Q: The target is the RNA-binding protein KhpA: MEELLITLVTGLVEDKAAVQVQKDEPNEEGVTVYHIHVAADDMGRVIGKQGRIAKAIRTVMRAAAVRVGEKIQVDID

The starting antibody Fv, numbered sequentially along its heavy (HC) and light (LC) chains, is: VH: QVQLVQSGAELKKPGASVKLSCKASGYTFTDYAISWVKQATGQGLEWIGEIRPSSGKTYYNEKFKGRATLTADKSTSTAYMELRSLRSEDSAVYFCARVSKSLGFLIWGTGTTVTVSS VL: DIQMTQSPSSLSASVGDRVTITCKASDHDFLGVAWYQQKPGQAPRLLISGDLERATGVPSRFSGSGTGKDYTLTISSLQPEDFATYYCQQHNLKYVTFGGGTKVEIK

Predicted complex (target, then binder):
């Protein structure tokens, strides 16, 4: 899951070295939050107009999570 | 558990200043920006500004620029908002919130009531 | 900056009703529109994130949609706990603007 998220985001950013991922423990609802941080100048590219790129990233991640039976949230900041 | 704990209620006179605090816990303080939001009684939400603790970078609503000052103390994981030259219309609840650029304001403090009266 | 015009300012509805709240941006230069619910005496609660996804723990009856300048929060079947004030919010990385709010009341 973490590697997939890194792969998706590093394909969109200029500063690949600034990309960092953190995985939380599952919360009380069993949801695992994946946090990915990017350089400030890359944030517009990763989110996209009207959030379209971020939504696409979450769709791919959610599909992958279903295959392993995991409930997830993706936080891009 | 991620939390934002805000300072207690303030009673001030016109022309005074107030400095509100917002202590973060349960996450790495420097990973996210903190926004401040005003809500006067019976009114909507009004964004004041935002600070990113890692860099100290700030953005302000033009309405509050020159009167509001946002700071952050990394050693105590605490964000501050100072509002100067208080007026009666500054009487409000002031929230802090942790900012995610993709999610929005998921984590909020419980708010601090500021009352400005002569 | 970008203004968010939210309508209606208030509405009355019955349990089970479909409720639609709209928000219109004054310009296109923003990255997302989020939606918040607020009950009296409480902090706002994120319902719909800036990419129009439901936040964790938000019931499936809430949905966000929109494109360009026009955004909609829909509650497909209003429940007793949904009587609250709702706010839209835009951001463009440097600036945040809230809509004026929509109060949803029991009919």
């Amino acid at each position: 899951m973490e590697e997939l998220l890194i792969t998706l985001v590093t394909g969109l950013v200029e500063d690949k070295a600034a990309v960092q991922v953190q995985k939380d423990e599952p919360n009380e609802e069993g949801v695992t939050v994946y946090h990915i941080h990017v350089a400030a100048d890359d944030m517009g590219r990763v989110i996209g107009k009207q959030g379209r790129i971020a939504k696409a990233i979450r769709t791919v991640m959610r599909a992958a999570a279903v295959r392993v039976g995991e409930k997830i949230q993706v936080d891009i900041d | 558990q991620v939390q934002l704990v805000q300072s207690g209620a303030e009673l001030k006179k016109p022309g005074a200043s107030v400095k509100l605090s917002c202590k973060a816990s349960g996450y790495t303080f420097t990973d996210y920006a903190i926004s401040w939001v005003k809500q006067a009684t019976g009114q909507g939400l009004e964004w004041i500004g935002e600070i990113r603790p890692s860099s100290g970078k700030t953005y302000y609503n033009e309405k509050f620029k020159g009167r509001a000052t946002l700071t952050a103390d990394k050693s105590t994981s605490t964000a501050y908002m100072e509002l100067r030259s208080l007026r009666s219309e500054d009487s409000a609840v002031y929230f802090c919130a942790r900012v995610s650029k993709s999610l929005g304001f998921l984590i909020w403090g419980t708010g601090t009531t500021v009352t400005v009266s002569s | 900056d970008i203004q968010m015009t939210q309508s209606p300012s208030s509405l009355s509805a019955s349990v089970g009703d479909r409720v639609t709240i709209t928000c219109k941006a004054s310009d296109h230069d923003f990255l997302g529109v989020a939606w918040y619910q607020q009950k009296p005496g409480q902090a706002p609660r994120l319902l719909i994130s800036g990419d129009l996804e439901r936040a964790t723990g938000v019931p499936s009856r809430f949905s966000g949609s929109g494109t360009g300048k026009d955004y909609t929060l829909t509650i497909s079947s209003l429940q007793p706990e949904d009587f609250a004030t709702y706010y839209c919010q835009q951001h463009n990385l440097k600036y945040v603007t809230f809509g004026g709010g929509t109060k949803v009341e029991i009919k």

A: All structures and outcomes here are computed predictions, untested by experiment.

Q: Round one combines HC Leu103Glu, LC Glu53Tyr and LC Thr56Asn. The original residues respectively rest against target Asp75, form a salt bridge with Arg62 and hydrogen-bond to Gln73. Does this bring stronger predicted binding than the starting baseline?

A: No, predicted binding weakens, and no reliable pose emerges. Placing an acid beside target Asp75 or losing the salt bridge could be responsible.

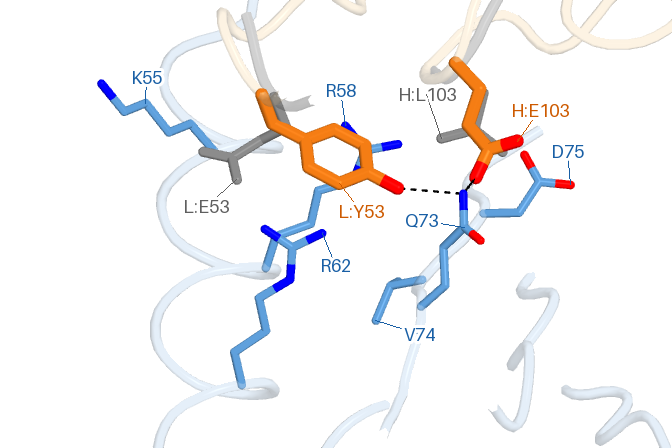
HC Leu103Glu and LC Glu53Tyr, old side chains gray and new ones orange, with target Arg62, Gln73 and Asp75 in blue. Each close-up shows one of several predicted models, with close polar atoms joined by dashes; the text follows the consensus of the predictions, so the two can differ.

Q: LC Asp51 lies against target Arg58 in a salt bridge. Would LC Asp51Tyr be expected to raise or lower binding?

A: Raise it greatly, most likely, so this becomes the baseline. The tyrosine contacts target Ala54, Lys55, Arg58, Gln73 and Val74, and hydrogen-bonds to the Val74 backbone. LC Glu53 takes over pairing with target Arg58, though HC Ser102 and LC Thr56 lose hydrogen bonds. A ring spanning helix and strand apparently offers more than the short acid.

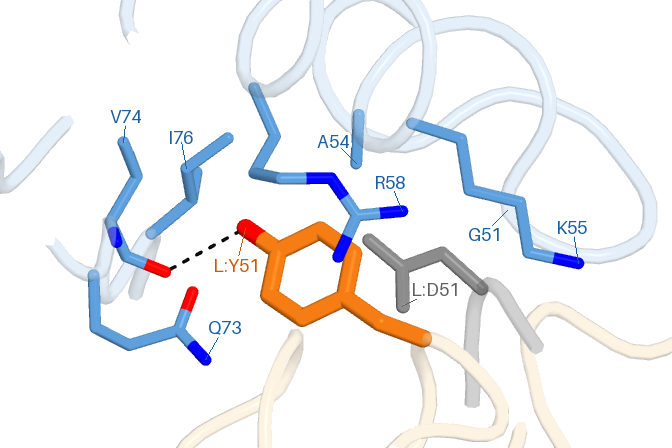
LC Asp51Tyr with target Ala54, Lys55, Arg58, Gln73 and Val74.

Q: HC Ser102 nestles against target Ile76 and hydrogen-bonds to its backbone. How does HC Ser102Arg affect the bound state?

A: The modelled complex is strongly destabilised. The arginine sits near target Arg58 and the pose shifts, suggesting charge repulsion and too little room.

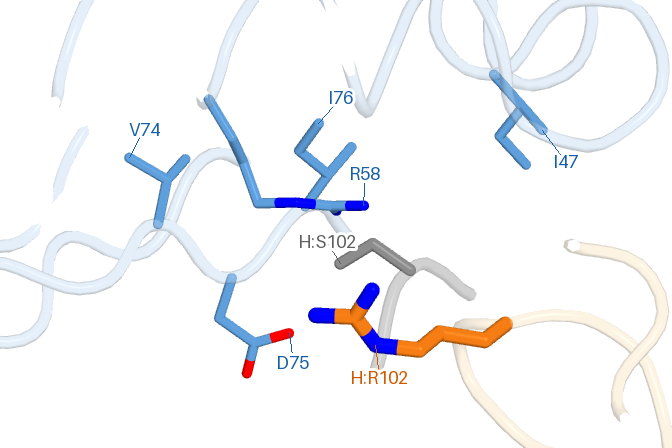
HC Ser102Arg with target Arg58 and Ile76.

Q: LC Leu31 touches target Ile47 and bonds backbone to backbone with Gly51, LC Tyr51 spans helix and strand, and LC Leu52 grazes target Lys55. Do LC Leu31Glu, Tyr51Leu and Leu52Phe strengthen binding?

A: No, predicted binding weakens sharply. LC Glu31 gains a salt bridge to target Lys49 and LC Phe52 meets target Lys55, but LC Leu51 misses target Gln73 and Val74. That shorter reach may contribute.

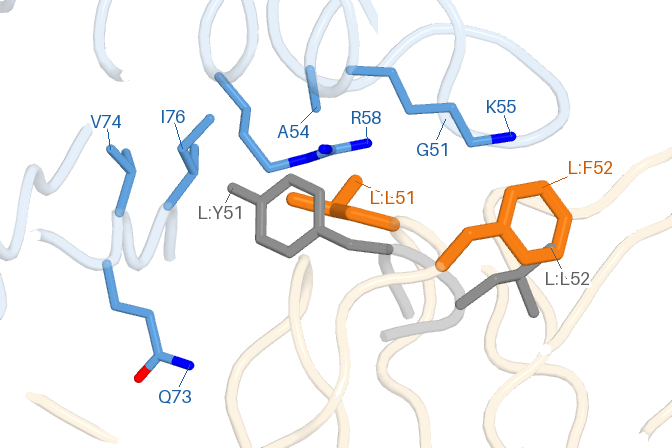
LC Tyr51Leu and Leu52Phe with target Lys55, Arg58 and Val74.

Q: HC Tyr32 hydrogen-bonds to target His35 and Asp75. HC Lys101 lies against target Met43, its backbone bonding to Asp77. Would HC Tyr32Arg with Lys101Leu raise or lower binding?

A: Lower it considerably, the prediction says, with no dependable pose. Losing the ring's contacts or the lysine's charge near an acidic strand might matter.

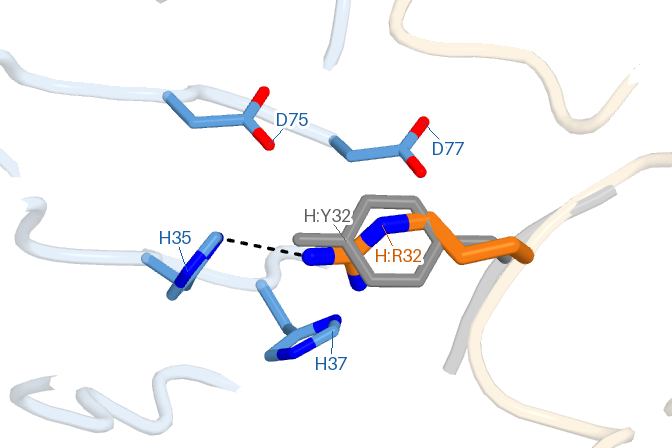
HC Tyr32Arg with target His35, His37, Asp75 and Asp77.

Q: What is the impact of LC Leu52Phe alone, where leucine only brushes target Lys55?

A: The predicted bound state is greatly destabilised, so this substitution could also account for round four. Phenylalanine hardly reaches target Lys55 either. Some contacts slip elsewhere, but the local ones do not explain the drop.

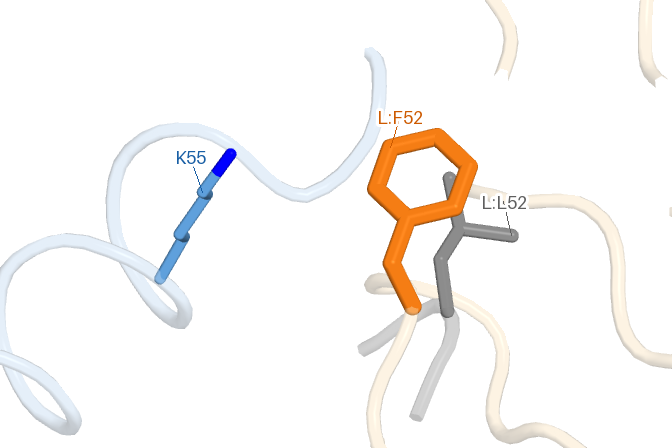
LC Leu52Phe with target Lys55.

Q: Does LC Leu52Arg, at that same glancing contact, bring stronger binding than the baseline?

A: No, computed binding is far weaker, and the pose is uncertain. Repulsion from target Lys55 cannot explain phenylalanine failing too, so perhaps leucine supports the loop's shape.

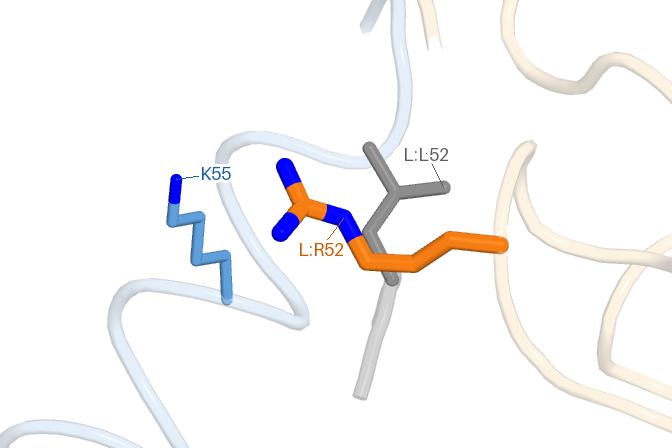
LC Leu52Arg with target Lys55.

Q: HC Ser102 holds target Ile76, HC Leu103 covers target Gln73 and Asp75, and LC Leu31 meets target Ile47. Would HC Ser102Asp, HC Leu103Val and LC Leu31Phe be expected to raise or lower binding?

A: Lower it steeply, most likely. No trustworthy pose appears. An acid may be poorly suited to sitting against the target's backbone, though any of the three could be responsible.

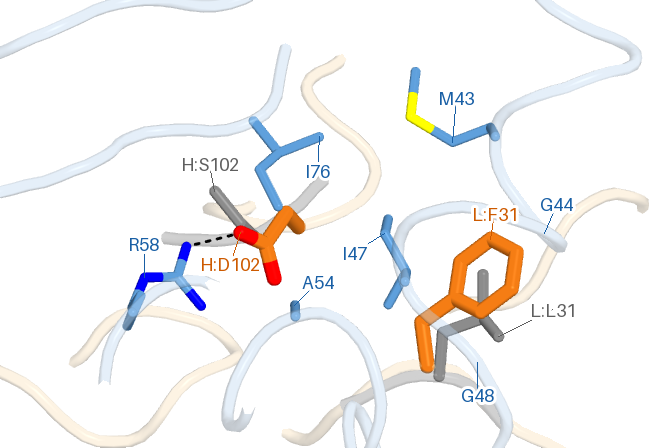
LC Leu31Phe and HC Ser102Asp with target Ile47, Arg58 and Ile76.

Q: How would you characterise HC Tyr32His with LC Tyr51Phe? The first tyrosine bonds to target His35 and Asp75, the second to target Val74.

A: The modelled bound state is much less stable. HC His32 bonds to target Asp77 instead, while LC Phe51 keeps the helix contacts but loses target Gln73 and Val74. The missing hydroxyl plausibly serves as a tether to the strand, although its effect is not isolated.

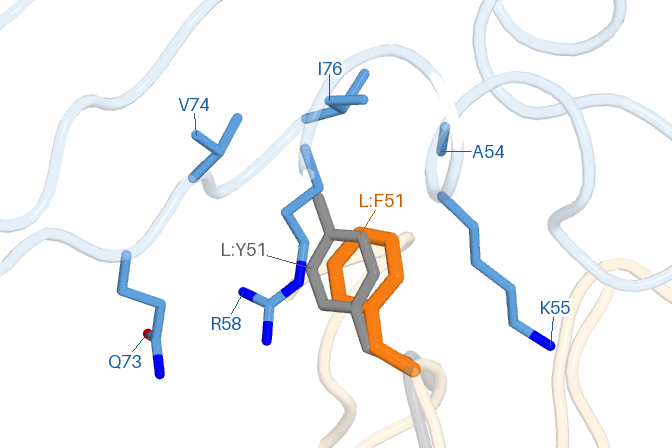
LC Tyr51Phe with target Arg58, Gln73 and Val74.

Q: HC Asp31 hydrogen-bonds to target Gln22 and His37, and LC Gly50 skims target Lys55. Do HC Asp31Ser and LC Gly50Tyr strengthen binding?

A: Yes, stronger binding is predicted, and both join the baseline. HC Ser31 keeps only the backbone bond to target His37, and LC Tyr50 scarcely meets target Lys55. The contacts leave the gain unexplained.

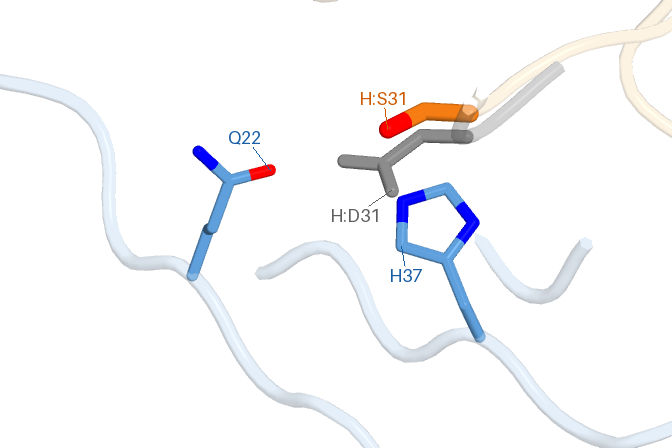
HC Asp31Ser with target Gln22 and His37.

Q: Would HC Tyr32Arg, HC Lys101Leu and LC Tyr51Asp raise or lower binding? The current residues' partners include target His35, Met43 and Val74, respectively.

A: A large fall is expected, with no settled pose. This joins an already unfavorable pair to the removal of the helpful tyrosine, so several losses probably combine.

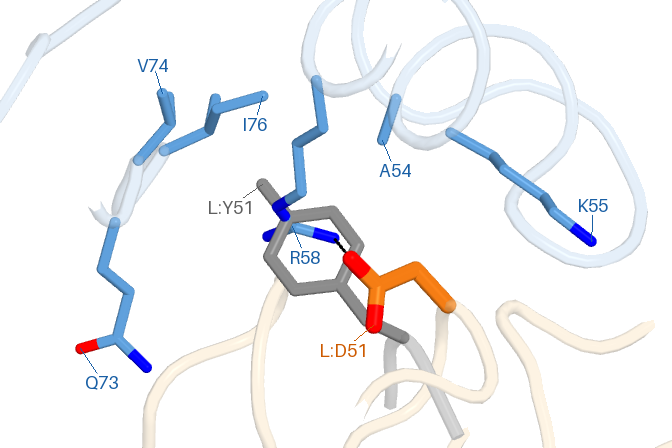
LC Tyr51Asp with target Lys55, Arg58 and Val74.

Q: HC Lys101 contacts target Met43 and Asp77, while LC Phe30 leans on target Gln50, their backbones bonded. What do HC Lys101Arg and LC Phe30Tyr do to the bound state?

A: They destabilise it severely in the prediction. Arginine keeps the lysine's contacts, but LC Tyr30 nearly leaves target Gln50, and LC Tyr51 loses target Gln73. The fit may be too close for even these conservative changes.

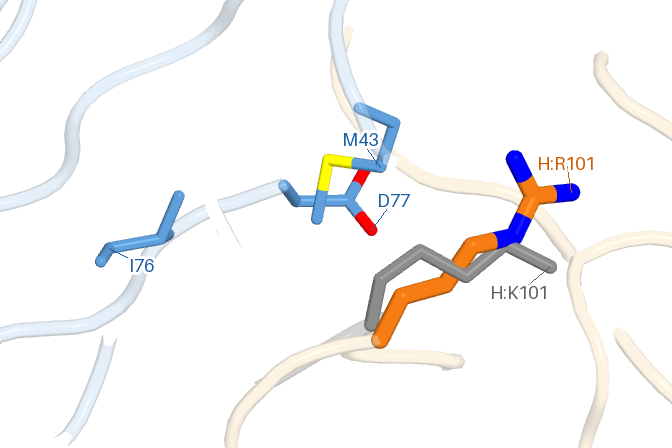
HC Lys101Arg with target Met43 and Asp77.

Q: HC Ser102 bonds to target Ile76, and LC Glu53 pairs with target Arg58 and Arg62. Do HC Ser102Asn and LC Glu53Tyr improve binding?

A: No, predicted binding weakens greatly, and the antibody cannot be placed reliably. Tyrosine cannot form those salt bridges, and asparagine may crowd the strand.

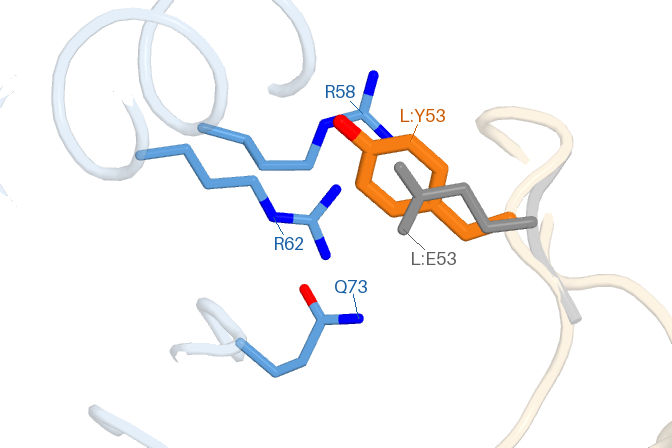
LC Glu53Tyr, overlaid on the earlier design's pose, with target Arg58, Arg62 and Gln73.

Q: HC Leu103 covers target Gln73 and Asp75, LC Leu52 grazes target Lys55, and LC Thr56 brushes target Asn27 and Glu29. Which way would HC Leu103Arg, LC Leu52Phe and LC Thr56Arg be expected to move binding?

A: Far down, most likely. HC Arg103 and LC Arg56 form salt bridges with target Asp75 and Glu29, respectively, but the former also approaches target Arg58. That repulsion may hurt, as may LC Phe52, unfavorable alone and here without lasting contact.

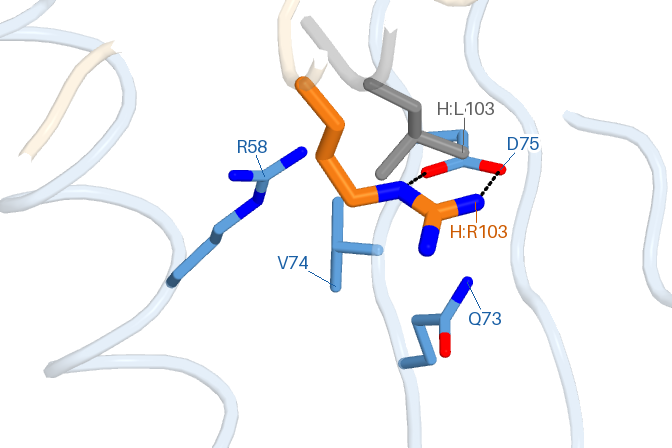
HC Leu103Arg with target Arg58 and Asp75.

Q: HC Tyr32 engages target His35, His37, Asp75 and Asp77, HC Val99 just reaches target Asp77, and LC Leu31 meets target Ile47 and Gly51. How do HC Tyr32Ser, HC Val99Ile and LC Leu31His affect the bound state?

A: The modelled complex is stabilised, and all three enter the baseline. LC His31 keeps leucine's contacts and adds target Gly48 and Lys49, while both HC residues only skim target Asp77. A closer fit to the target loop may outweigh the lost tyrosine contacts, but no single substitution can be credited.

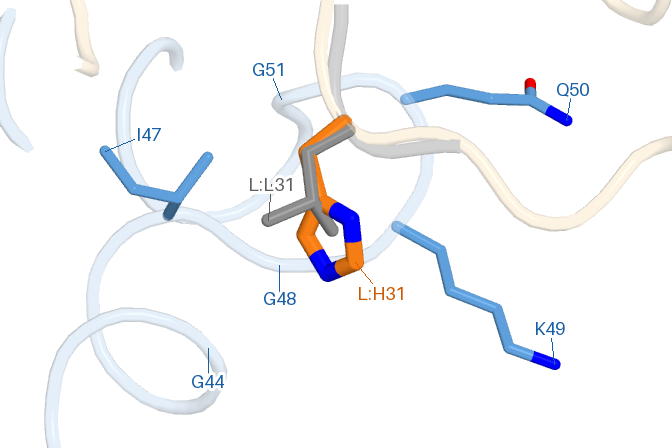
LC Leu31His with target Ile47, Gly48, Lys49 and Gly51.

Q: LC Tyr51 still reaches from target Ala54 across to Val74. Does LC Tyr51Asp alone strengthen binding?

A: No, computed binding weakens sharply. Aspartate forms salt bridges with target Arg58 and Arg62, but these apparently cannot replace tyrosine's broad packing and its bond to the backbone.

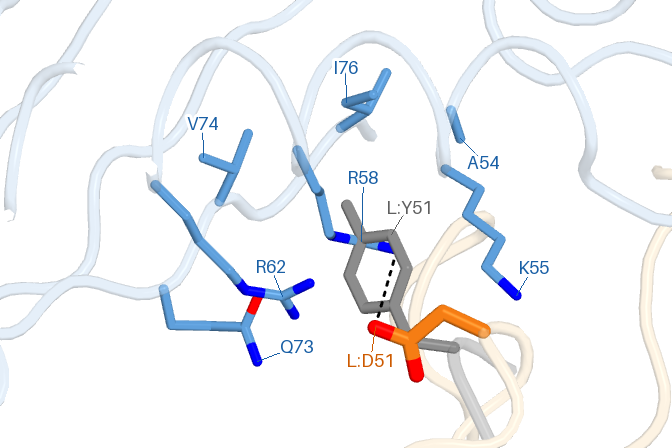
LC Tyr51Asp with target Arg58, Arg62 and Val74.

Q: Would HC Lys101Ile, replacing the lysine against target Met43 and Asp77, be expected to raise or lower binding?

A: Lower it substantially, most likely. Isoleucine keeps both contacts and adds target Ile47, so contacts do not explain this. Lysine's flexibility and charge together may matter.

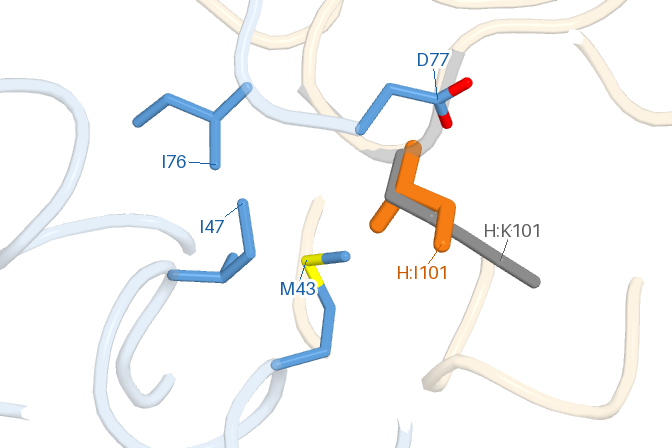
HC Lys101Ile with target Met43, Ile47 and Asp77.

Q: HC Ser32 grazes target Asp77, HC Arg52 forms a salt bridge with it, and HC Ser100 touches it while bonding to target Asp75. What is the impact of HC Ser32Tyr, Arg52Lys and Ser100Pro?

A: The predicted bound state is heavily destabilised, with no credible pose. Proline removes a hydroxyl and may distort the loop, while lysine may pair less well with target Asp77.

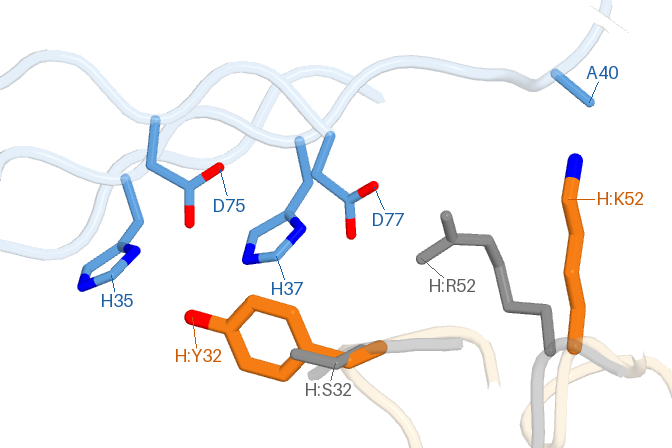
HC Arg52Lys and Ser32Tyr, overlaid on the earlier design's pose, with target His37, Asp75 and Asp77.

Q: Which design is best overall?

A: The one from round fifteen, predicted to bind far better than the start. It carries HC Asp31Ser, Tyr32Ser and Val99Ile, with LC Leu31His, Gly50Tyr and Asp51Tyr: VH: QVQLVQSGAELKKPGASVKLSCKASGYTFTSSAISWVKQATGQGLEWIGEIRPSSGKTYYNEKFKGRATLTADKSTSTAYMELRSLRSEDSAVYFCARISKSLGFLIWGTGTTVTVSS VL: DIQMTQSPSSLSASVGDRVTITCKASDHDFHGVAWYQQKPGQAPRLLISYYLERATGVPSRFSGSGTGKDYTLTISSLQPEDFATYYCQQHNLKYVTFGGGTKVEIK

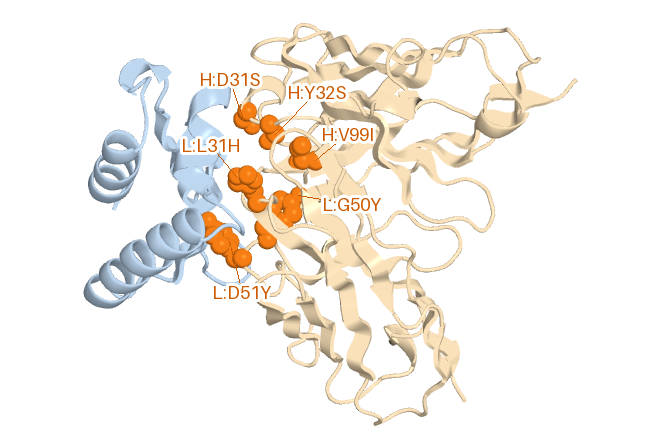
The final complex, target pale blue and binder pale orange, with side chains that differ from the start as orange spheres.

Q: What does KhpA want from a binder?

A: The predictions most clearly favor tyrosine at LC 51, lying along the target helix and hydrogen-bonding to the backbone of target Val74. Beside it, they favor an acid at LC 53 for target Arg58 and Arg62.

Along the target strand from Asp75 to Asp77, the favored design has small, polar HC Ser100 and Ser102, positive HC Arg52 and Lys101, and nonpolar HC Leu103. LC Phe30 and His31 pair with the backbone of target Gln50 and Gly51, and LC Leu93 rests on target Met43. Several of these preferences rest only on grouped substitutions or modelled contacts.

The predictions argue against bulk or charge at HC 102, positive charge near target Arg58, and replacing HC Lys101 or LC Leu52, however little the leucine touches. They also disfavor trading the packing of LC Tyr51 for salt bridges.